Substitutions in a minibinder against holo-[acyl-carrier-protein] synthase

The target was a bacterial holo-[acyl-carrier-protein] synthase.

Target sequence: MIKGIGVDIIDIPRIKKMISGEGRFVEKIYSQNEIRYCQSKYRKEVHYAARFAAKEAFFKALGTGWRYGMKWQDISVEHDELGKPEIKLTGKTLENFNKNQCSHIHLSITHTKEYAAAVVVIE

Starting binder, 69 residues: HESPKVARMRALLDRYAAELAGRMTLDQARDFAHRATVLLSIADDLTVEEIDRRADELRNDSIKSIEEQ

Predicted complex (target, then binder):
């Protein structure tokens, strides 16, 4: 049974601007694993944008709205043994996911030169 | 930041996703989501009337697919 569907598109130049700013955008949004991964890449902004879109799509698919104690870093885009991106949950976000009897997260990421897009389907 | 046209398309697609998700197979959900992504990417190039029409077409196609399973 599909519990939710989320999609998001994010402008890559906009993310490039946000990650290069003096604010604490990166540390507030991304997990340490994600920061380590994105910083290792040639076009960092593409990978940051994809992960931002994935988190937004996940929250839409979850459908519970923001709950106290949930953090953006709770939703971490990591890779499986075959190198395919997947979402790992921690913290209050994982607790809420389990409380809503969700079982599987299907993530798809794509990008062009100008935007990154993510699709999340939750079972 | 988001343009009014993109915001309108997003609101329609989010509403239709919430309406239909529990009736879909995984393949239907993926198809809906991919088509929704395309609509978001072109929303600024559409009129308001075209935005409404295209979002409704996706919804109606999805309902037809659900009813045929």
């Amino acid at each position: 049974m599909i519990k939710g569907i989320g999609v998001d598109i994010i402008d890559i130049p906009r993310i490039k601007k946000m990650i290069s700013g003096e604010g604490r955008f990166v540390e507030k949004i991304y997990s340490q694993n994600e920061i380590r991964y994105c910083q290792s890449k040639y076009r960092k902004e593409v990978h940051y944008a994809a992960r931002f879109a994935a988190k937004e799509a996940f929250f839409k698919a979850l459908g519970t709205g923001w709950r106290y104690g949930m953090k953006w870093q709770d939703i971490s885009v990591e890779h499986d043994e075959l190198g395919k991106p997947e979402i790992k949950l921690t913290g209050k976000t994982l607790e809420n996911f389990n409380k809503n009897q969700c079982s599987h997260i299907h993530l798809s990421i794509t990008h062009t030169k100008e935007y990154a897009a993510a699709v999340v389907v939750i079972e | 930041h988001e343009s009014p046209k993109v915001a309108r398309m997003r609101a329609l697609l989010d509403r239709y996703a919430a309406e239909l998700a529990g009736r879909m197979t995984l393949d239907q959900a993926r198809d809906f989501a991919h088509r929704a992504t395309v609509l978001l990417s072109i929303a600024d190039d559409l009129t308001v009337e075209e935005i409404d029409r295209r979002a409704d077409e996706l919804r109606n196609d999805s309902i037809k697919s659900i009813e045929e399973q």

All structures and binding effects described here are computed predictions that would still need testing in the lab.

The first variant was E2L/S41M. Binder E2 had no consistent contact, while S41, in the second helix, rested against target Y115. It underperformed the starting design in silico. L2 reached target I9 and Y115, and M41 lay against target T110, H111, T112 and A117. The added contacts brought no net benefit, and they did not reveal which substitution was costly.

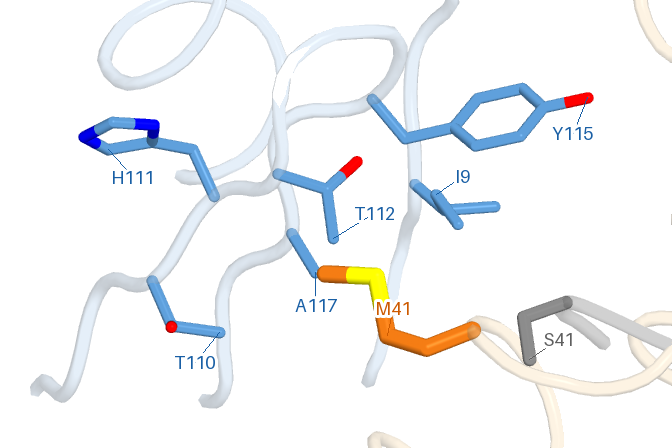
S41M beside target T110, H111, T112, Y115 and A117, with the old side chain gray, the new one orange and target residues blue. Only one of the repeated predictions is pictured each time, with dashes for its possible hydrogen bonds; the text follows the consensus of the predictions, so the two can differ.

E2L/V6Q/D14E also began from the starting design. Binder E2 and V6 had no stable partners, and D14, in the first helix, formed a salt bridge with target K60. This variant ranked far lower. E14 kept the bridge and reached target V7, L2 met target I9, and Q6 hydrogen-bonded to target Y115. Meanwhile, binder A29 lost target I5 and S41 lost target Y115, suggesting that the second helix sat less well.

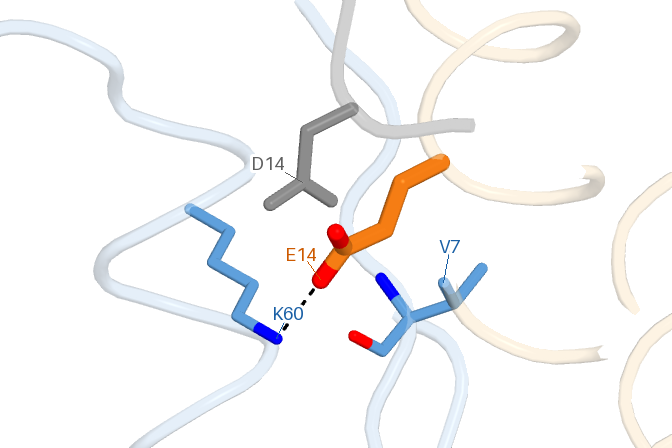
D14E with target V7 and K60.

In H1M/A29V/L40N, binder H1 had only grazed target R14, A29 had nestled among target I2, I5 and V121, and L40 had touched target I9. The result was a much lower rank, with no reliable bound structure. A branched valine may have crowded the alanine's site, and a polar asparagine would be a poor partner for isoleucine.

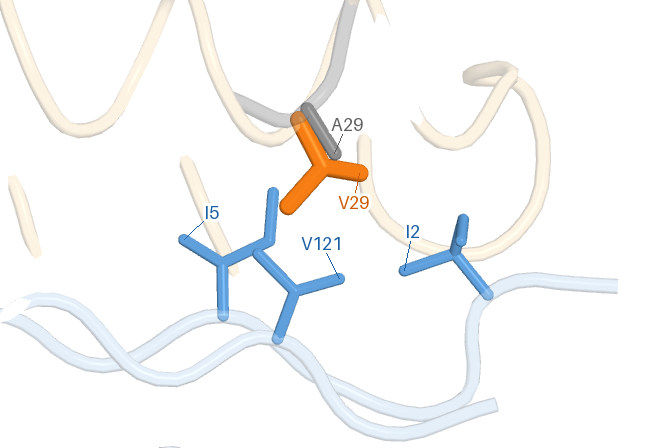
A29V superimposed on the starting pose, with target I2, I5 and V121.

Next came A21V/G22Y/L26D. Binder A21 lay against target G4 and I5, G22 brushed target M1 and I2, and L26 contacted target I2, H106 and V121. It underperformed badly in silico, and its placement on the target was uncertain. Extra bulk at 21 or 22 could have held the helix off the target strand, while aspartate put a charge on a largely nonpolar patch.

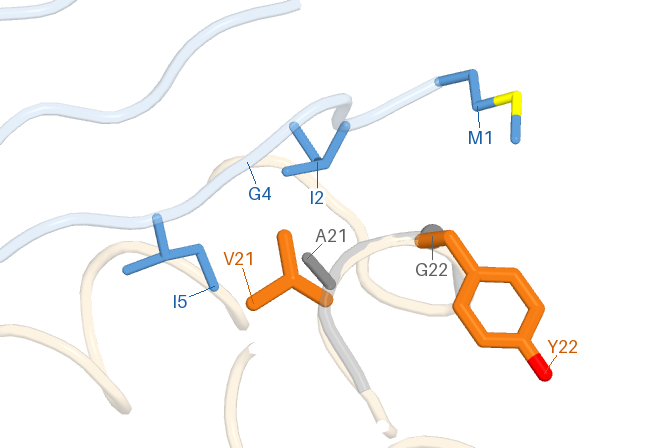
A21V/G22Y superimposed on the starting pose, with target M1, I2, G4 and I5.

V6Q/T37Q changed binder V6, which had no regular partner, and T37, which only skimmed target V7, A117 and V119. The pair ranked lower than the starting design. Q6 found no lasting contact, while Q37 settled against target V7 and A117. Those side chains cannot hydrogen-bond to an amide, so glutamine may have given up water without compensation.

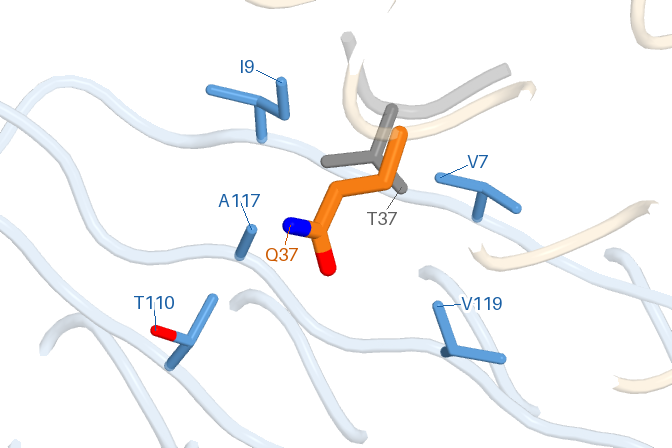
T37Q with target V7, I9, T110, A117 and V119.

L26N/A29K/S41Q replaced three residues of the second helix. Binder L26 had contacted target I2, H106 and V121, A29 had faced target I2, I5 and V121, and S41 had touched target Y115. Its rank fell sharply, and no dependable pose emerged. Asparagine and lysine probably suited the shared hydrophobic patch poorly, while the effect of Q41 could not be separated out.

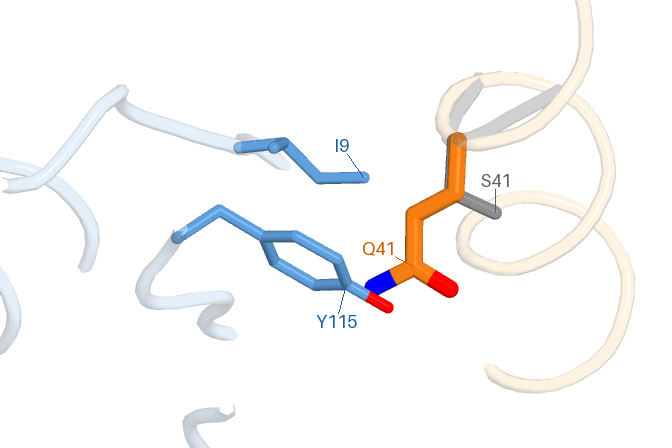
S41Q superimposed on the starting pose, with target I9 and Y115.

A29W/A33I/L40E altered the same helix, where binder A29 met target I2, I5 and V121, A33 met target V119, and L40 met target I9. This combination underperformed by a wide margin in silico and could not be docked with confidence. The alanines likely let the helix lie close to the target's strands, leaving little room for larger groups. Glutamate also brought a charge to a nonpolar contact.

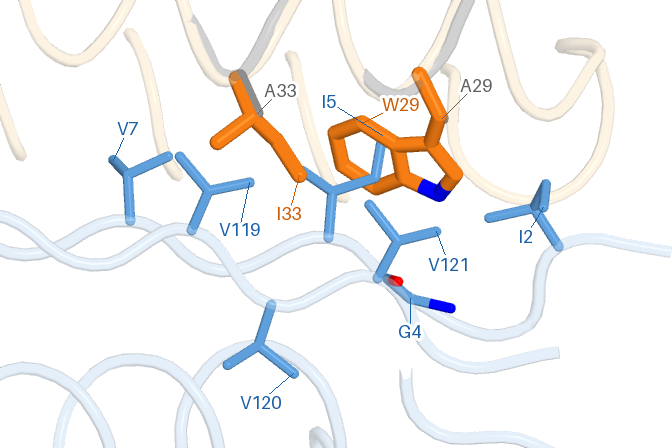
A29W/A33I superimposed on the starting pose, with target I2, I5, V7, V119 and V121.

T37Q/S41M combined two substitutions seen earlier, replacing binder T37, loosely near target V7, A117 and V119, and S41, against target Y115. It ranked below the starting design. Q37 touched target A117 and V119, again placing an amide on nonpolar side chains. M41 now met target I9, unlike in the first variant, which suggested that it had no single well-fitting site.

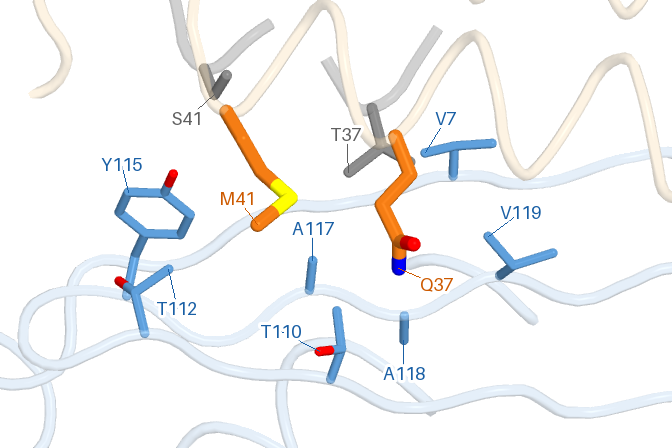
T37Q/S41M with target V7, T110, T112, Y115, A117 and V119.

In G22P/R30L, binder G22 had sat at the edge of target M1 and I2, and R30 had hydrogen-bonded to target H106. The variant outperformed the starting design in silico and became the current lead. P22 remained peripheral, while L30 traded the hydrogen bond for contact with target V121. Binder H34 also gained target V119, and T37 gained target V7. Leucine may have extended the hydrophobic face, and proline may have stiffened the end of the first helix, but neither was tested alone.

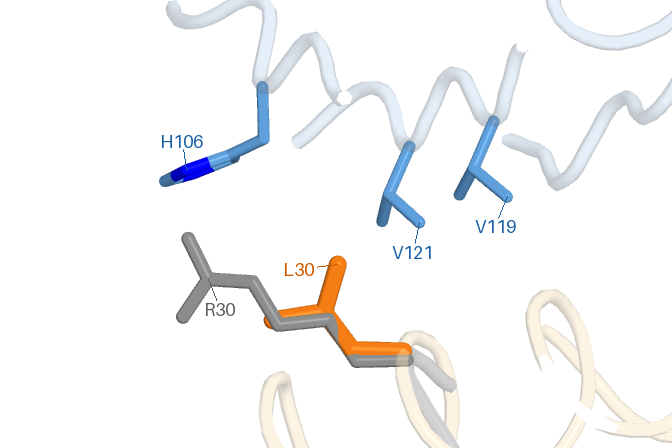
R30L with target H106, V119 and V121.

D14F/A36E was built on that lead, in which binder D14 paired with target K60 and A36 touched target V7. It ranked lower. F14 could form no salt bridge and hardly reached the lysine, while E36 held a carboxylate against the valine. Binder R10 also lost its bridge to target D8, and L40 lost target I9. Removing a paired charge while adding one on a nonpolar surface was a plausible cause.

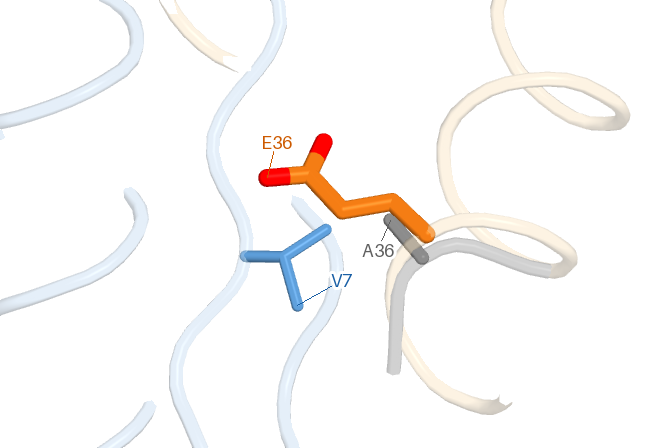
A36E with target V7.

T25S/A33M/A36K changed binder T25, a loop residue just brushing target I2, along with A33 and A36, which faced target V119 and V7 respectively. It fell far below the current lead in rank, with no trustworthy model of the complex. Both alanines had given way to long side chains, so crowding between the helix and the strands seemed likely.

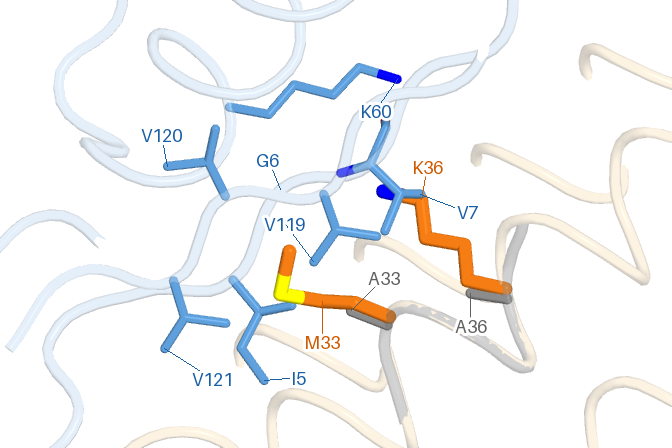
A33M/A36K superimposed on the lead's pose, with target I5, V7, K60, V119 and V121.

D14E/T25R/Q28N involved binder D14, the partner of target K60, T25, marginally near target I2, and Q28, which had no persistent contact. In silico it greatly underperformed the current lead. E14 kept the salt bridge and touched target V7, while R25 and N28 added nothing. Binder L26 and L30 both lost target V121, and R10 lost its bridge to target D8. The substitutions around the loop may have shifted the start of the second helix.

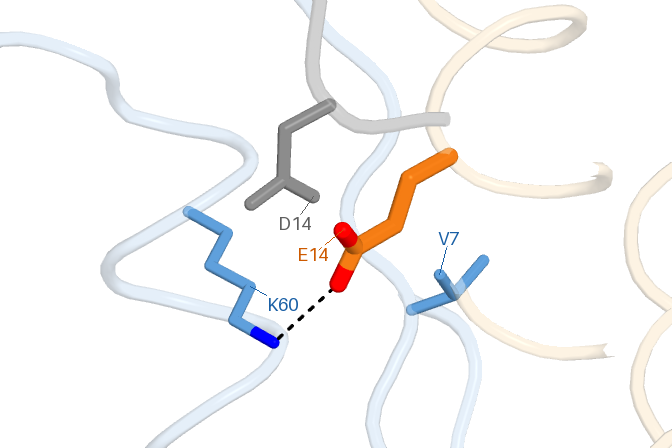
D14E with target V7 and K60.

With D14M/A21V/L40F, the residues replaced were binder D14, bridged to target K60, A21, against target I5, and L40, against target I9. The ranking dropped steeply, and the binding mode was left unresolved. Methionine could not supply the negative charge, and valine or phenylalanine may have been too bulky for its site. Any of these could have contributed.

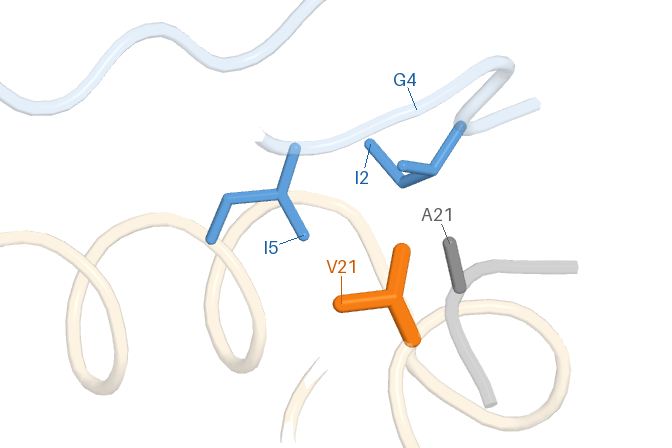
A21V with target I2, G4 and I5.

L26K/A29R targeted binder L26 and A29, which shared target I2 and V121, with L26 also meeting target H106 and A29 target I5. This variant ranked much lower than the current lead and gave no convincing pose. Two long, positively charged side chains would probably be costly to bury on that hydrophobic patch.

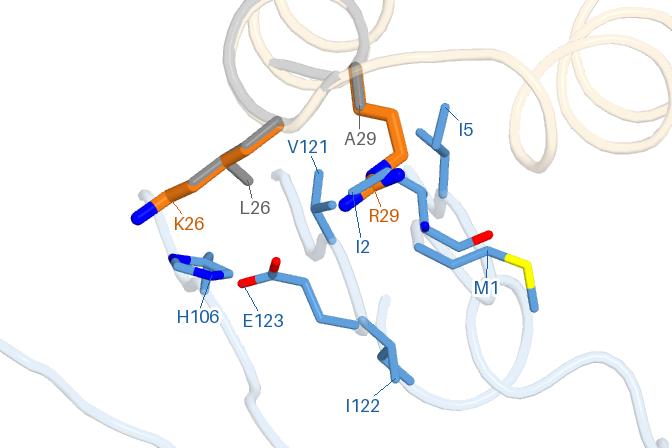
L26K/A29R superimposed on the lead's pose, with target I2, I5, H106, V121 and E123.

D14E/H34D/T37I followed. Binder D14 had paired with target K60, H34 had touched target V119, and T37 had touched target V7 and A117. It outperformed the current lead in silico and took its place. I37 spread across target S108, I109, T110, A117, A118 and V119, while D34 only grazed target S108. E14 kept the bridge and reached target V7, despite lying near the like charge of target D8. Binder R10 exchanged its bridge to target D8 for a hydrogen bond to the backbone of target I9.

Isoleucine resembles threonine in its branching but is larger and nonpolar, so filling that site was an attractive explanation. It was not isolated, however, and D14E had also appeared in two much lower-ranked variants.

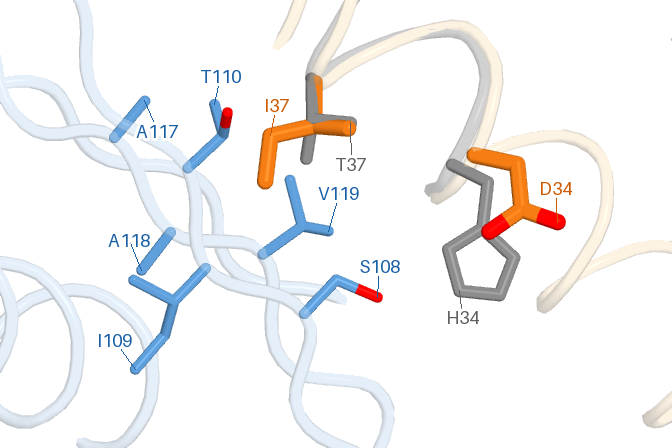
H34D/T37I with the earlier binder superimposed, beside target S108, I109, T110, A117, A118 and V119.

I37Q/S41M was made on the new lead. Binder I37 covered target S108 to T110 and A117 to V119, and S41 lightly touched target T110 and T112. The variant ranked far lower. Q37 retained only target T110 and V119. M41 reached target T110, H111, T112 and A117, but binder V6 lost target I9 and Y115. Methionine's added contacts apparently could not make up for what was lost.

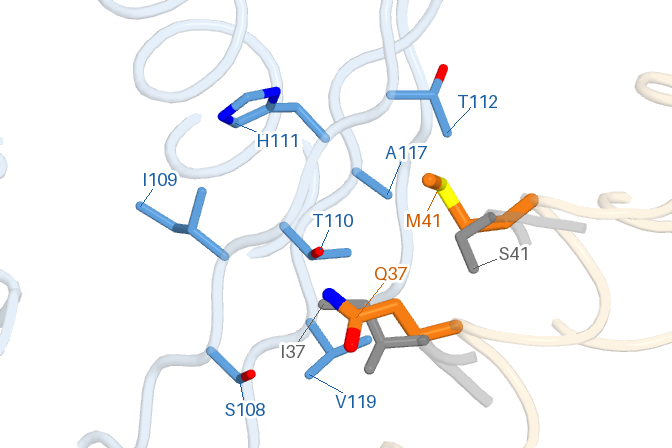
I37Q/S41M with target S108, I109, T110, H111, T112, A117 and V119.

A17Y/A29F placed aromatic rings at binder A17, which touched target I5, and A29, which touched target I2, I5 and V121. It underperformed the current lead heavily in silico, with no credible bound arrangement. Both alanines approached the same target isoleucine from different helices, and the rings probably did not fit, however hydrophobic they were.

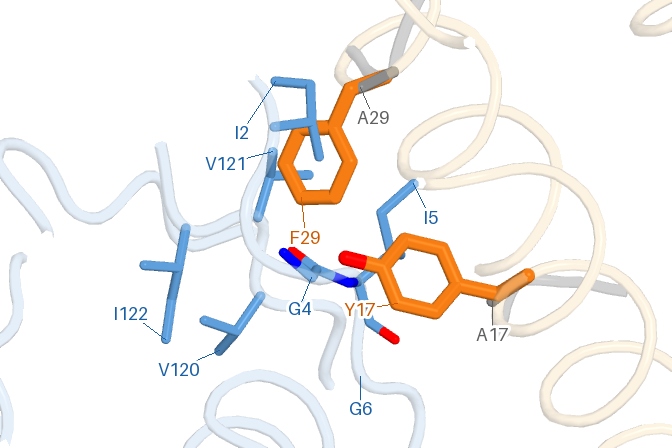
A17Y/A29F superimposed on the lead's pose, with target I2, G4, I5, G6 and V121.

I37Q/L46F changed binder I37, lying across target S108 to T110 and A117 to V119, and L46, a loop residue without a regular target contact. Its rank was far below the current lead's. Q37 kept only target A117 and V119, and binder L40 lost target A117. Because F46 also stayed off the target, the loss of isoleucine was the likelier cause, although an effect on the binder's fold remained possible.

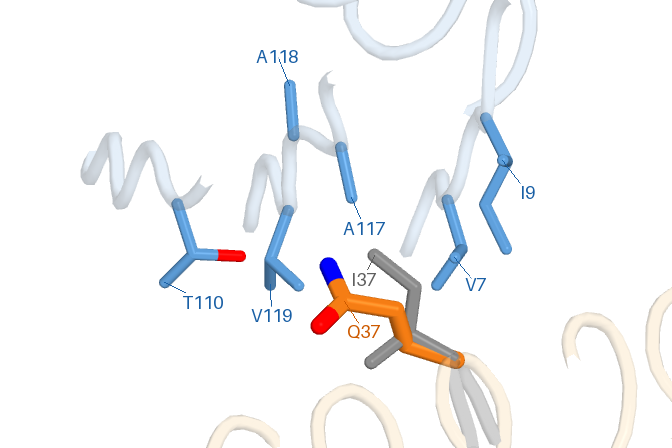
I37Q with the earlier binder superimposed, beside target V7, I9, T110, A117, A118 and V119.

In R10Y/T25I/L26E, binder R10 had hydrogen-bonded to the backbone of target I9 while lying near the like charge of target K60. T25 had skimmed target I2, and L26 had contacted target I2, H106 and E123. The variant ranked much lower. Y10 lay along target V7, D8 and I9 and hydrogen-bonded to target K60, and I25 stayed peripheral. E26 lost target I2 and H106 and sat beside target E123, so lost hydrophobic contact and charge repulsion may have outweighed anything tyrosine offered.

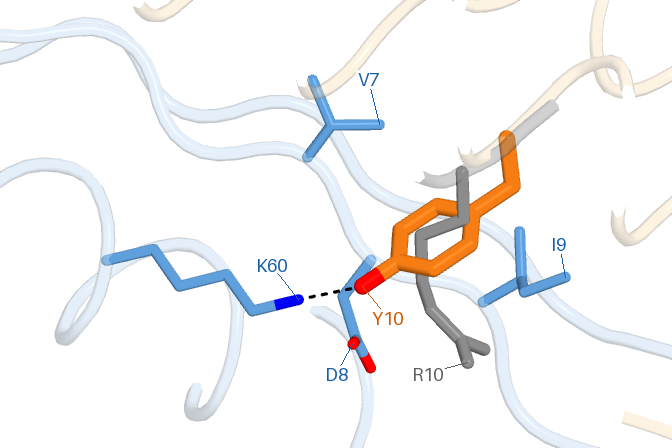
R10Y with target V7, D8, I9 and K60.

The best design overall therefore carried D14E/G22P/R30L/H34D/T37I. It ranked far higher than the starting design, and its interface was predicted with confidence.

Final sequence: HESPKVARMRALLERYAAELAPRMTLDQALDFADRAIVLLSIADDLTVEEIDRRADELRNDSIKSIEEQ

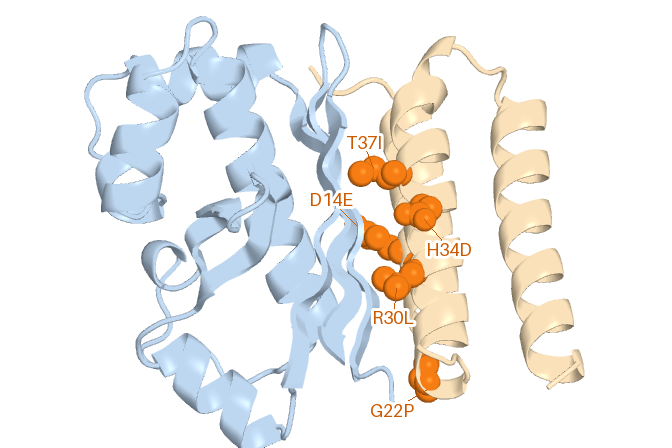
The final complex, with the target pale blue, the binder pale orange and side chains that differ from the start shown as orange spheres.

The predictions favored two helices lying close against the target's largely hydrophobic strands. That meant small residues at binder 17, 21, 29 and 33, facing target G4, I5, V119 and V121, with alanine also retained at 36. Aliphatic side chains were favored where there was more room: leucines at binder 26 and 30 near target I2 and H106, isoleucine at 37 across target S108 to T110 and A117 to V119, and leucine at 40 against target I9 and A117. The best design also held an acidic residue at binder 14 for target K60, R10 for the backbone of target I9, and V6 against target I9 and Y115.

The predictions disfavored variants that enlarged those alanines, put polar or charged groups at binder 26 or 40, placed glutamine at 37, lengthened S41 or removed the charge at 14. Since every variant changed several positions, these were patterns across combinations. Within them, extra contacts alone often failed to improve predicted binding, and matching each side chain's size and polarity to its site appeared to matter more.